The binder covered a largely helical surface of Ferritin A from Bacteroidales. Leucines, isoleucines and aromatic rings formed a hydrophobic patch there, and beside it ran a more polar strip bearing serines, a histidine and an aspartate. The binder was a 94-residue miniprotein that met this surface with three helices.

Target sequence: MDKRIENAMNELINTEIWSTGLYLSLQVYFEDERLPILSSWLNSQAQDNMNKVYQMMNRICHDGGCVVINEMKRDTHEWTTPLNALNELLEHEQYISRQVNTFLILCWNVSMSFHSFISGLYADRIYVSTAFMELLRILAKENERKLPYF

Starting binder sequence: MSMKDVLIDFLHQRLADGDSPEEISDEIDDAHDRGQRALRRPRRRLEDLLANPDDASDEKIDFLEFQLSRVSRAEEILEDVYRALKRIIREEAR

A model of the two together, with the target as the first chain:
Amino acid sequence: MDKRIENAMNELINTEIWSTGLYLSLQVYFEDERLPILSSWLNSQAQDNMNKVYQMMNRICHDGGCVVINEMKRDTHEWTTPLNALNELLEHEQYISRQVNTFLILCWNVSMSFHSFISGLYADRIYVSTAFMELLRILAKENERKLPYF
Amino acid sequence: MSMKDVLIDFLHQRLADGDSPEEISDEIDDAHDRGQRALRRPRRRLEDLLANPDDASDEKIDFLEFQLSRVSRAEEILEDVYRALKRIIREEAR
């Protein structure tokens, strides 16, 4: 297994594990804030994140690579408003999208087999996530106003 | 639960809070235009690569066609979401 692909896939595995923890924490927060549809969506996404982790782990093992799971320290989350929590969610979704796109570029240059694997795994995210995040930020932007600094 | 369901829920909440349907509609139009514009660039790039394949393998050509189908799916999903949100706004503004 190409070492560059192995390293990048392990990075993505660890990102998705961290994402699962974040989305479960956000799911509890949004349930408490009486946003059950968003909470339900986050629960589903956390499960999908772990399904991606398992598929990538299996692929590394099948191709003779080594899975590396890093030690993770969870930050204590103190979201002061639902908008604050939503912004963290949306920034993380953008981070994953950039990481996946960078990995797809590597796979394009090194292995079309891994390119096809990752493209299939992230097919629903590659092109739509930015538009959804923009609409969600707009629709969630409501009655909160920040005081002027000056 | 889909992202569309989440967006509809937030739209209902903004309308229930008394936010202007016209202002929300303008914001959704702007976001929709940006989303569709963002898809034109990868579509054009994929179409150009398929039109001039040079020494690309059959595997790479098949992949480019798959990616183009995913861009088309994304355009369809974005349009479906836009129509659903606009319909709700029209019904609430009546």

All structures and binding outcomes described here were computed, and none was measured.

In the starting model, binder helix 1 laid M3, V6, L7 and F10 across the patch formed by target L38, W41, F132, L135, L136 and L139. Helix 2 lay along the target helix carrying Y127 and L135, while helix 3 stretched from target W108 past S119 and Y127 to F132. Each trial mutated the best design so far, called the template, and was compared with it.

When Q67H was introduced in the first trial, predicted binding improved. The glutamine, on binder helix 3, had made hydrogen bonds to target S119 and Y127. Histidine kept both and also packed against S119, which suggested that a flat, less flexible side chain could supply the same polar contacts with a closer fit. Among other shifts, binder F66 reached target S119, and binder F63 exchanged target H115 for S116. The variant became the template.

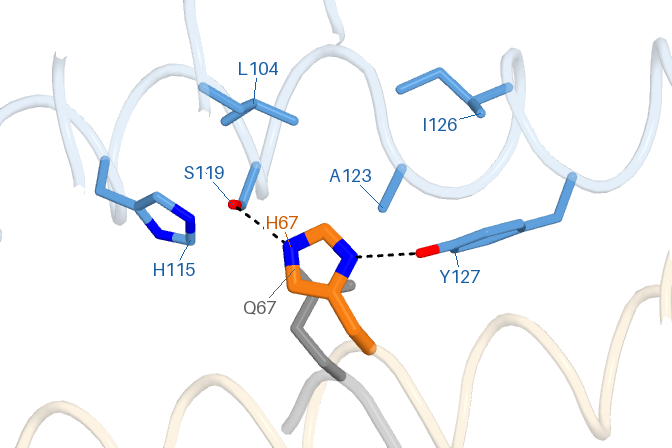
Q67H is shown near target S119, A123 and Y127, with the old side chain in gray, the new one in orange and target residues in blue. Dashes in these pictures mark polar contacts in a single prediction; the description keeps to bonds found in a majority of the models.

The variant carrying Q13R and K60Q was predicted to bind more tightly than the template. On binder helix 1, Q13 had only grazed the target, whereas the longer arginine donated a hydrogen bond to the backbone of target R34 and rested against target L35. On helix 3, Q60 lay against target W108 and M112, as the lysine had. The arginine's hold on the target loop was the likelier source of the gain, although the two mutations were not separated. Both were carried forward.

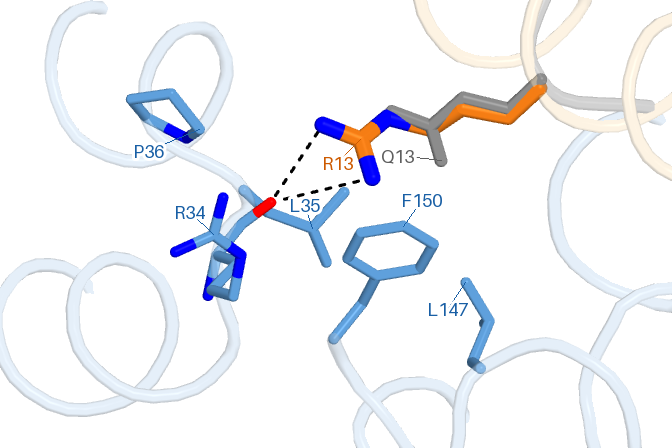
Q13R is shown beside target R34, L35 and P36.

Together, M1V and D17Q did essentially nothing to modelled binding. At the binder's amino terminus, the shorter valine touched target S40 and W41, where methionine had touched I37 and S40. On helix 1, D17Q traded a contact with target K146 for a hydrogen bond to target N143. These looked like even exchanges, and the template stayed as it was.

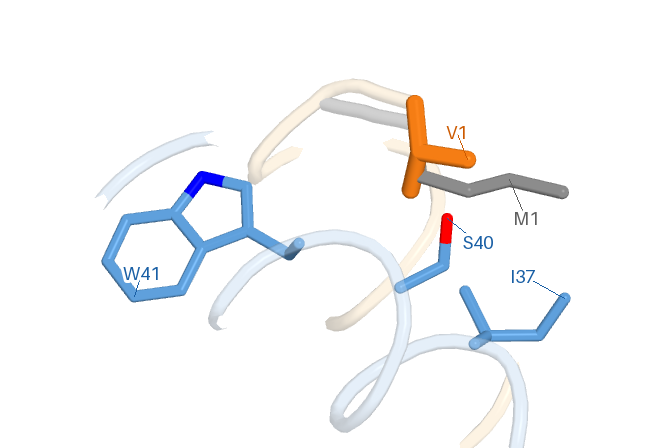
M1V is shown with target I37, S40 and W41.

When I28V, F63D and I77L were introduced together, computed binding improved. On binder helix 3, F63 had lain against target M112, S116 and S119. Aspartate stayed in contact with M112 and formed hydrogen bonds to target H115 and to both the side chain and backbone of S116. A carboxylate plausibly suited this polar strip better than a phenyl ring, which could cover such groups but offered them no comparable partner. V28, on helix 2, drew back from target L139, and L77, on helix 3, met target F132 as isoleucine had. Binder D19 also gained a hydrogen bond to target N143. This trial alone could not divide the credit, and all three mutations entered the template.

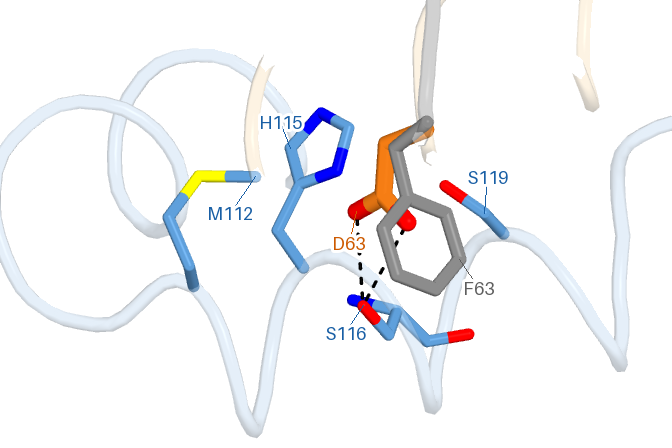
F63D is shown among target M112, H115, S116 and S119.

The M1P, I8V and I61V variant was expected to bind about as tightly as the template. Proline retained target S40 and W41 but let go of I37. Binder positions 8 and 61, on helices 1 and 3, had no lasting contact with the target before or after. The bond from binder D19 to target N143 disappeared without evident cost, and the mutations were not kept.

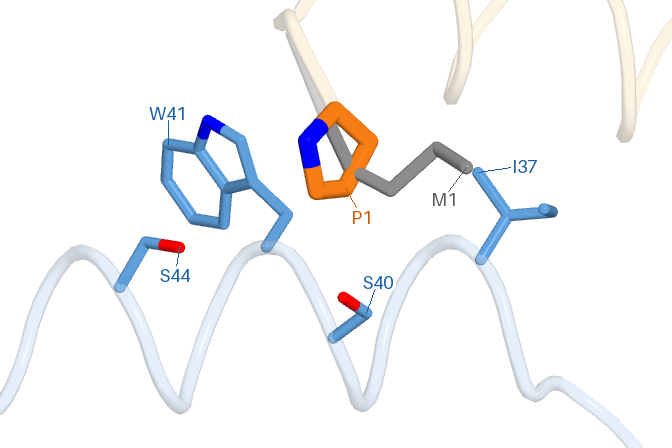
M1P is shown near target I37, S40, W41 and S44.

Combining M1P with S2T and R73K had almost no effect on predicted binding. Proline again sat against target S40 and W41, and threonine, like serine, only brushed W41. Binder position 73, on helix 3, stayed clear of the target with either basic side chain. A salt bridge appeared between binder R34 and target E134, but the template was not displaced.

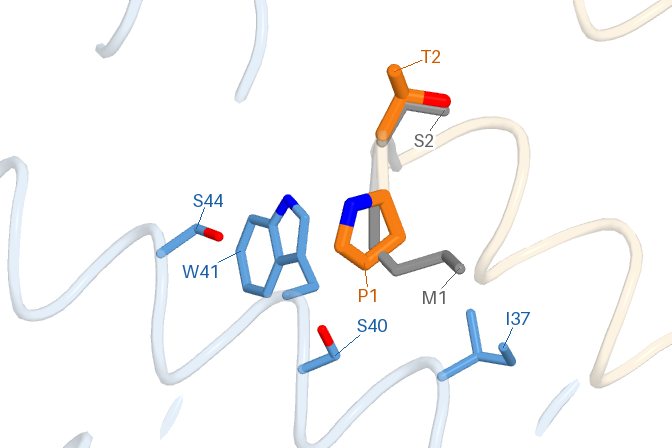
M1P and S2T are shown with target I37, S40, W41 and S44.

When F10L, A56L and D58P were introduced, modelled binding held steady. The ring of F10, on binder helix 1, had spanned target L35, L38, L136, L139 and A140, and leucine reached only L139 and A140. In a binder loop, L56 found target W108, which alanine had not reached, while position 58 on helix 3 remained off the interface. New hydrophobic contact may have offset what was lost, or neither change may have mattered much. None was retained.

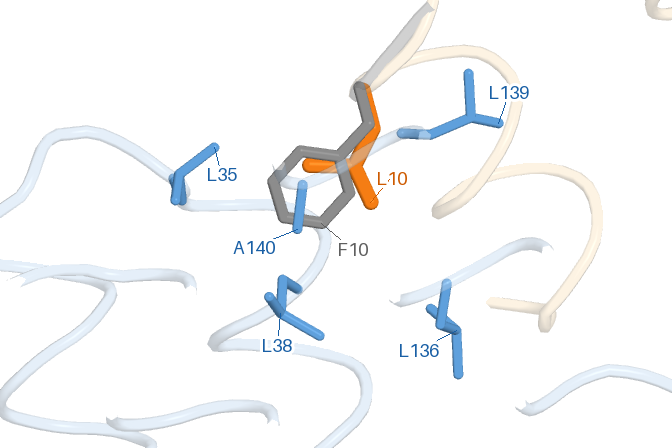
F10L is shown among target L35, L38, L136, L139 and A140.

With R73K alone, the complex was predicted to be about as tight as the template's. Neither arginine nor lysine engaged the target steadily from this site. The salt bridge between binder R34 and target E134 appeared again without clear benefit, and arginine stayed.

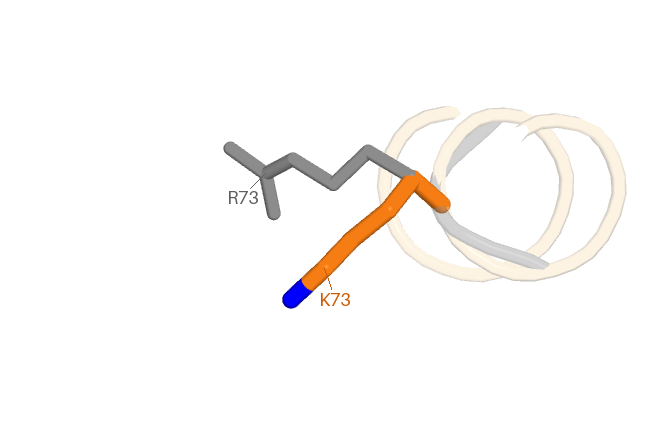
R73K is shown with no target residue close enough to be drawn.

The combination of M1P, S2T and I24L left computed binding essentially unchanged. The terminal pair behaved as before around target S40 and W41. On binder helix 2, I24 had skimmed target L139, and leucine lost even that touch, probably too marginal a contact to matter. Binder R14 also ceased to lean on L139. The template stood.

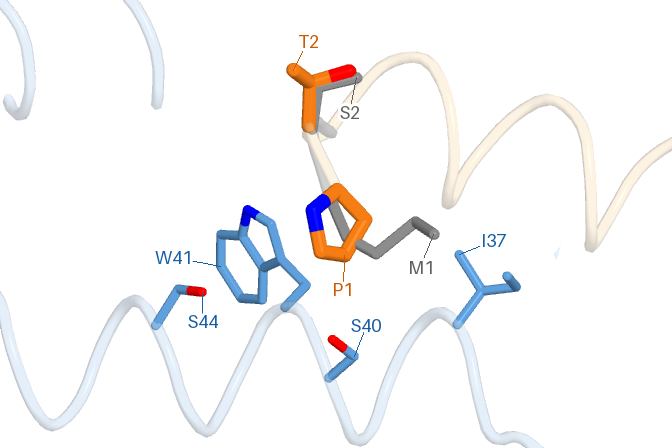
M1P and S2T are shown beside target I37, S40, W41 and S44.

When S2T, F10L and D17G were made together, predicted binding stayed level. T2 remained at the fringe of target W41, and L10 now touched only target L139. G17 lost the aspartate's backbone hydrogen bond to target N143, and binder D19 lost its bond to the same residue. The contacts did not explain why these losses were tolerated, and the variant was set aside.

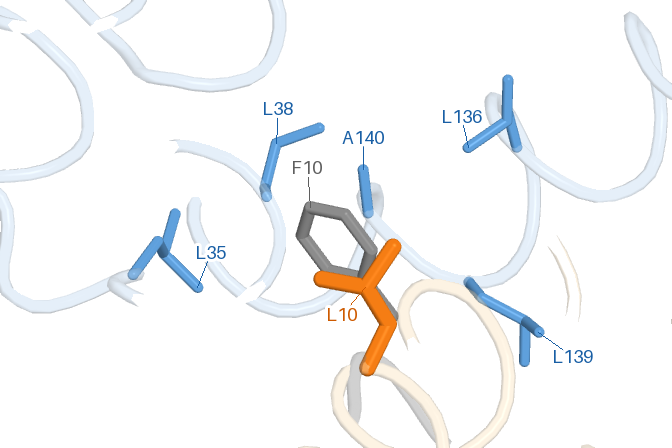
F10L is shown with target L35, L38, L136, L139 and A140.

The M1P and L64S variant was modelled as binding about as tightly as the template. Proline again gave up target I37. On binder helix 3, the small, polar serine surrendered most of leucine's contact with target W108, but binder L49 came against that ring, perhaps in compensation. Binder D63 loosened its hold on target S116 and gained a hydrogen bond to S119. Neither mutation was adopted.

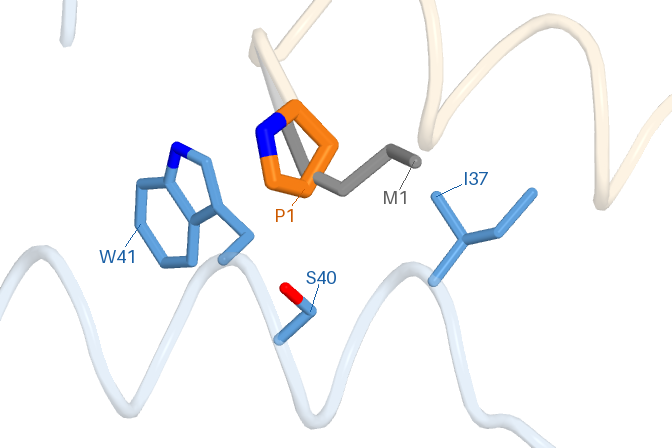
M1P is shown next to target I37, S40 and W41.

The effect of L11V with A31V was to reduce predicted binding. On binder helix 1, V11 still touched target L139. On helix 2, A31 had sat against target E134 and L135, whereas valine met L135 and I138. Along the same helix, binder R34 lost target E134 and binder L39 lost target T130, and the bond from binder D19 to target N143 also went. The branched valine may have nudged helix 2 out of a close fit, although the shortening of L11 could not be excluded as the cause. Both mutations were discarded.

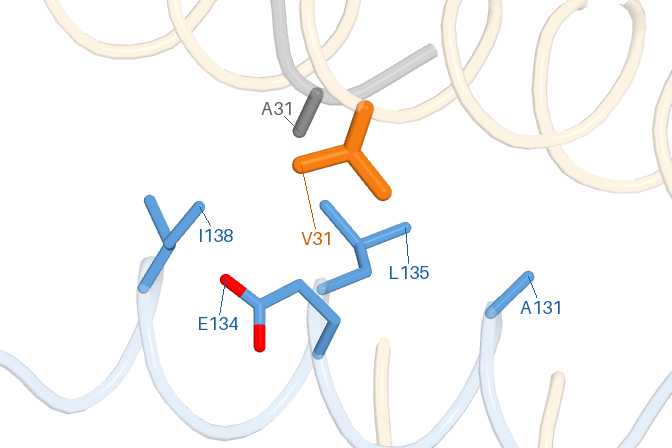
A31V is shown among target A131, E134, L135 and I138.

When F10L and A56L were introduced without D58P, expected binding again held steady. L10 kept only target L139 and A140, L56 reached target W108, and binder V28 picked up target L135. The result implied that the proline had made little difference earlier, and the template was unchanged.

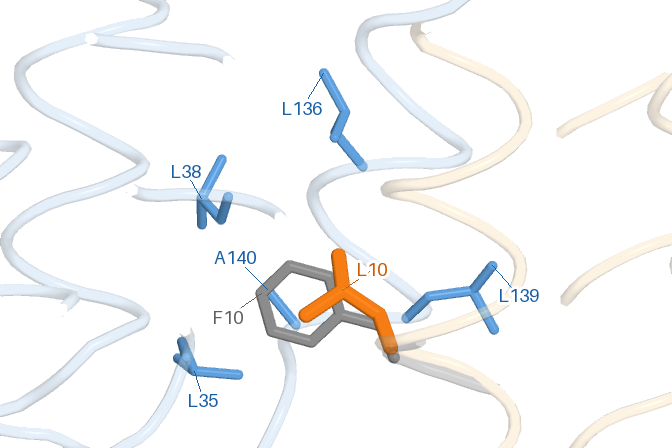
F10L is shown near target L35, L38, L136, L139 and A140.

The L7V complex was computed to be about as tight as the template's. From binder helix 1, the shorter valine lost target F132 but still met L135, L136 and L139, while binder V28 and L85 gained contact with L135. The patch apparently remained well enough covered. Leucine was kept.

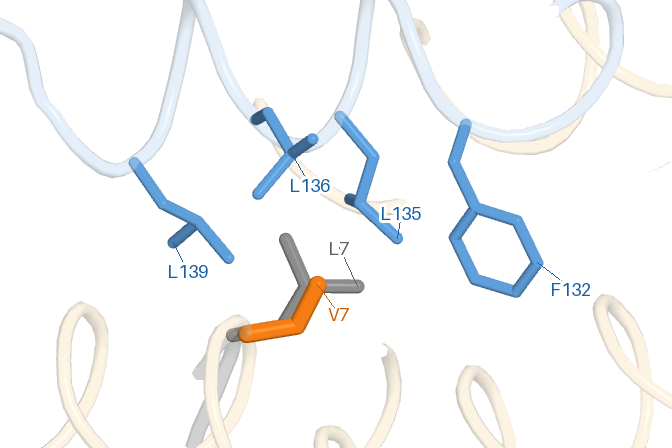
L7V is shown with target F132, L135, L136 and L139.

The reversion D63F weakened predicted binding. The ring returned to target M112, S116 and S119, and the hydrogen bonds to target H115 and S116 vanished. New polar contacts elsewhere, including one from binder Q60 to the backbone of target W108, did not make up the difference. Because V28 and L77 stayed in place, this trial isolated binder position 63 and supported the inference that the polar strip preferred a hydrogen-bonding partner. Aspartate was retained.

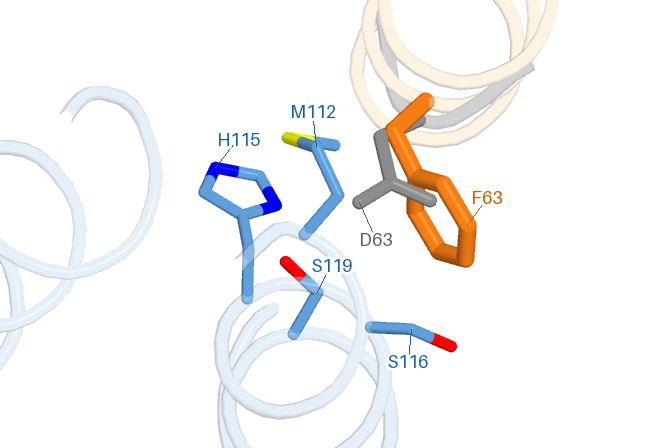
D63F is shown among target M112, H115, S116 and S119.

The best design overall was therefore the template from the fourth trial, carrying Q13R, I28V, K60Q, F63D, Q67H and I77L. It was predicted to bind far better than the starting design, and its interface was modelled with confidence.

Final binder sequence: MSMKDVLIDFLHRRLADGDSPEEISDEVDDAHDRGQRALRRPRRRLEDLLANPDDASDEQIDDLEFHLSRVSRAEELLEDVYRALKRIIREEAR

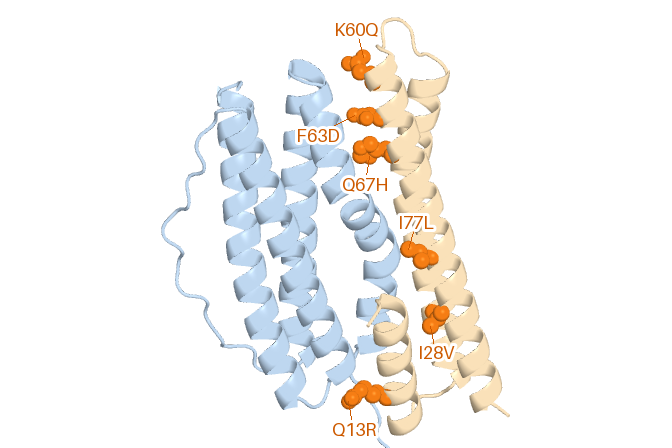
The whole final complex is shown with the target in pale blue, the binder in pale orange and the side chains that differ from the start as orange spheres.

The predictions favored a binder that matched each part of this surface in kind. The hydrophobic patch around target W41, F132, L135 and L139 was covered by nonpolar side chains at binder positions 3, 6, 7, 10, 11, 77, 78, 81 and 85, with valine tolerated at 7 and leucine at 10. The polar strip favored compact hydrogen-bonding residues: aspartate at 63 for target H115 and S116, and histidine at 67 for target S119 and Y127, next to the salt bridge from binder R70 to target D124. Arginine at 13, which reached the backbone of a target loop, was favored in company with glutamine at 60. The mutations tried at the amino terminus and away from the interface offered no clear gain. What the predictions argued against was a phenyl ring at 63 and, at least as a pair, valines in place of the longer L11 and the small A31.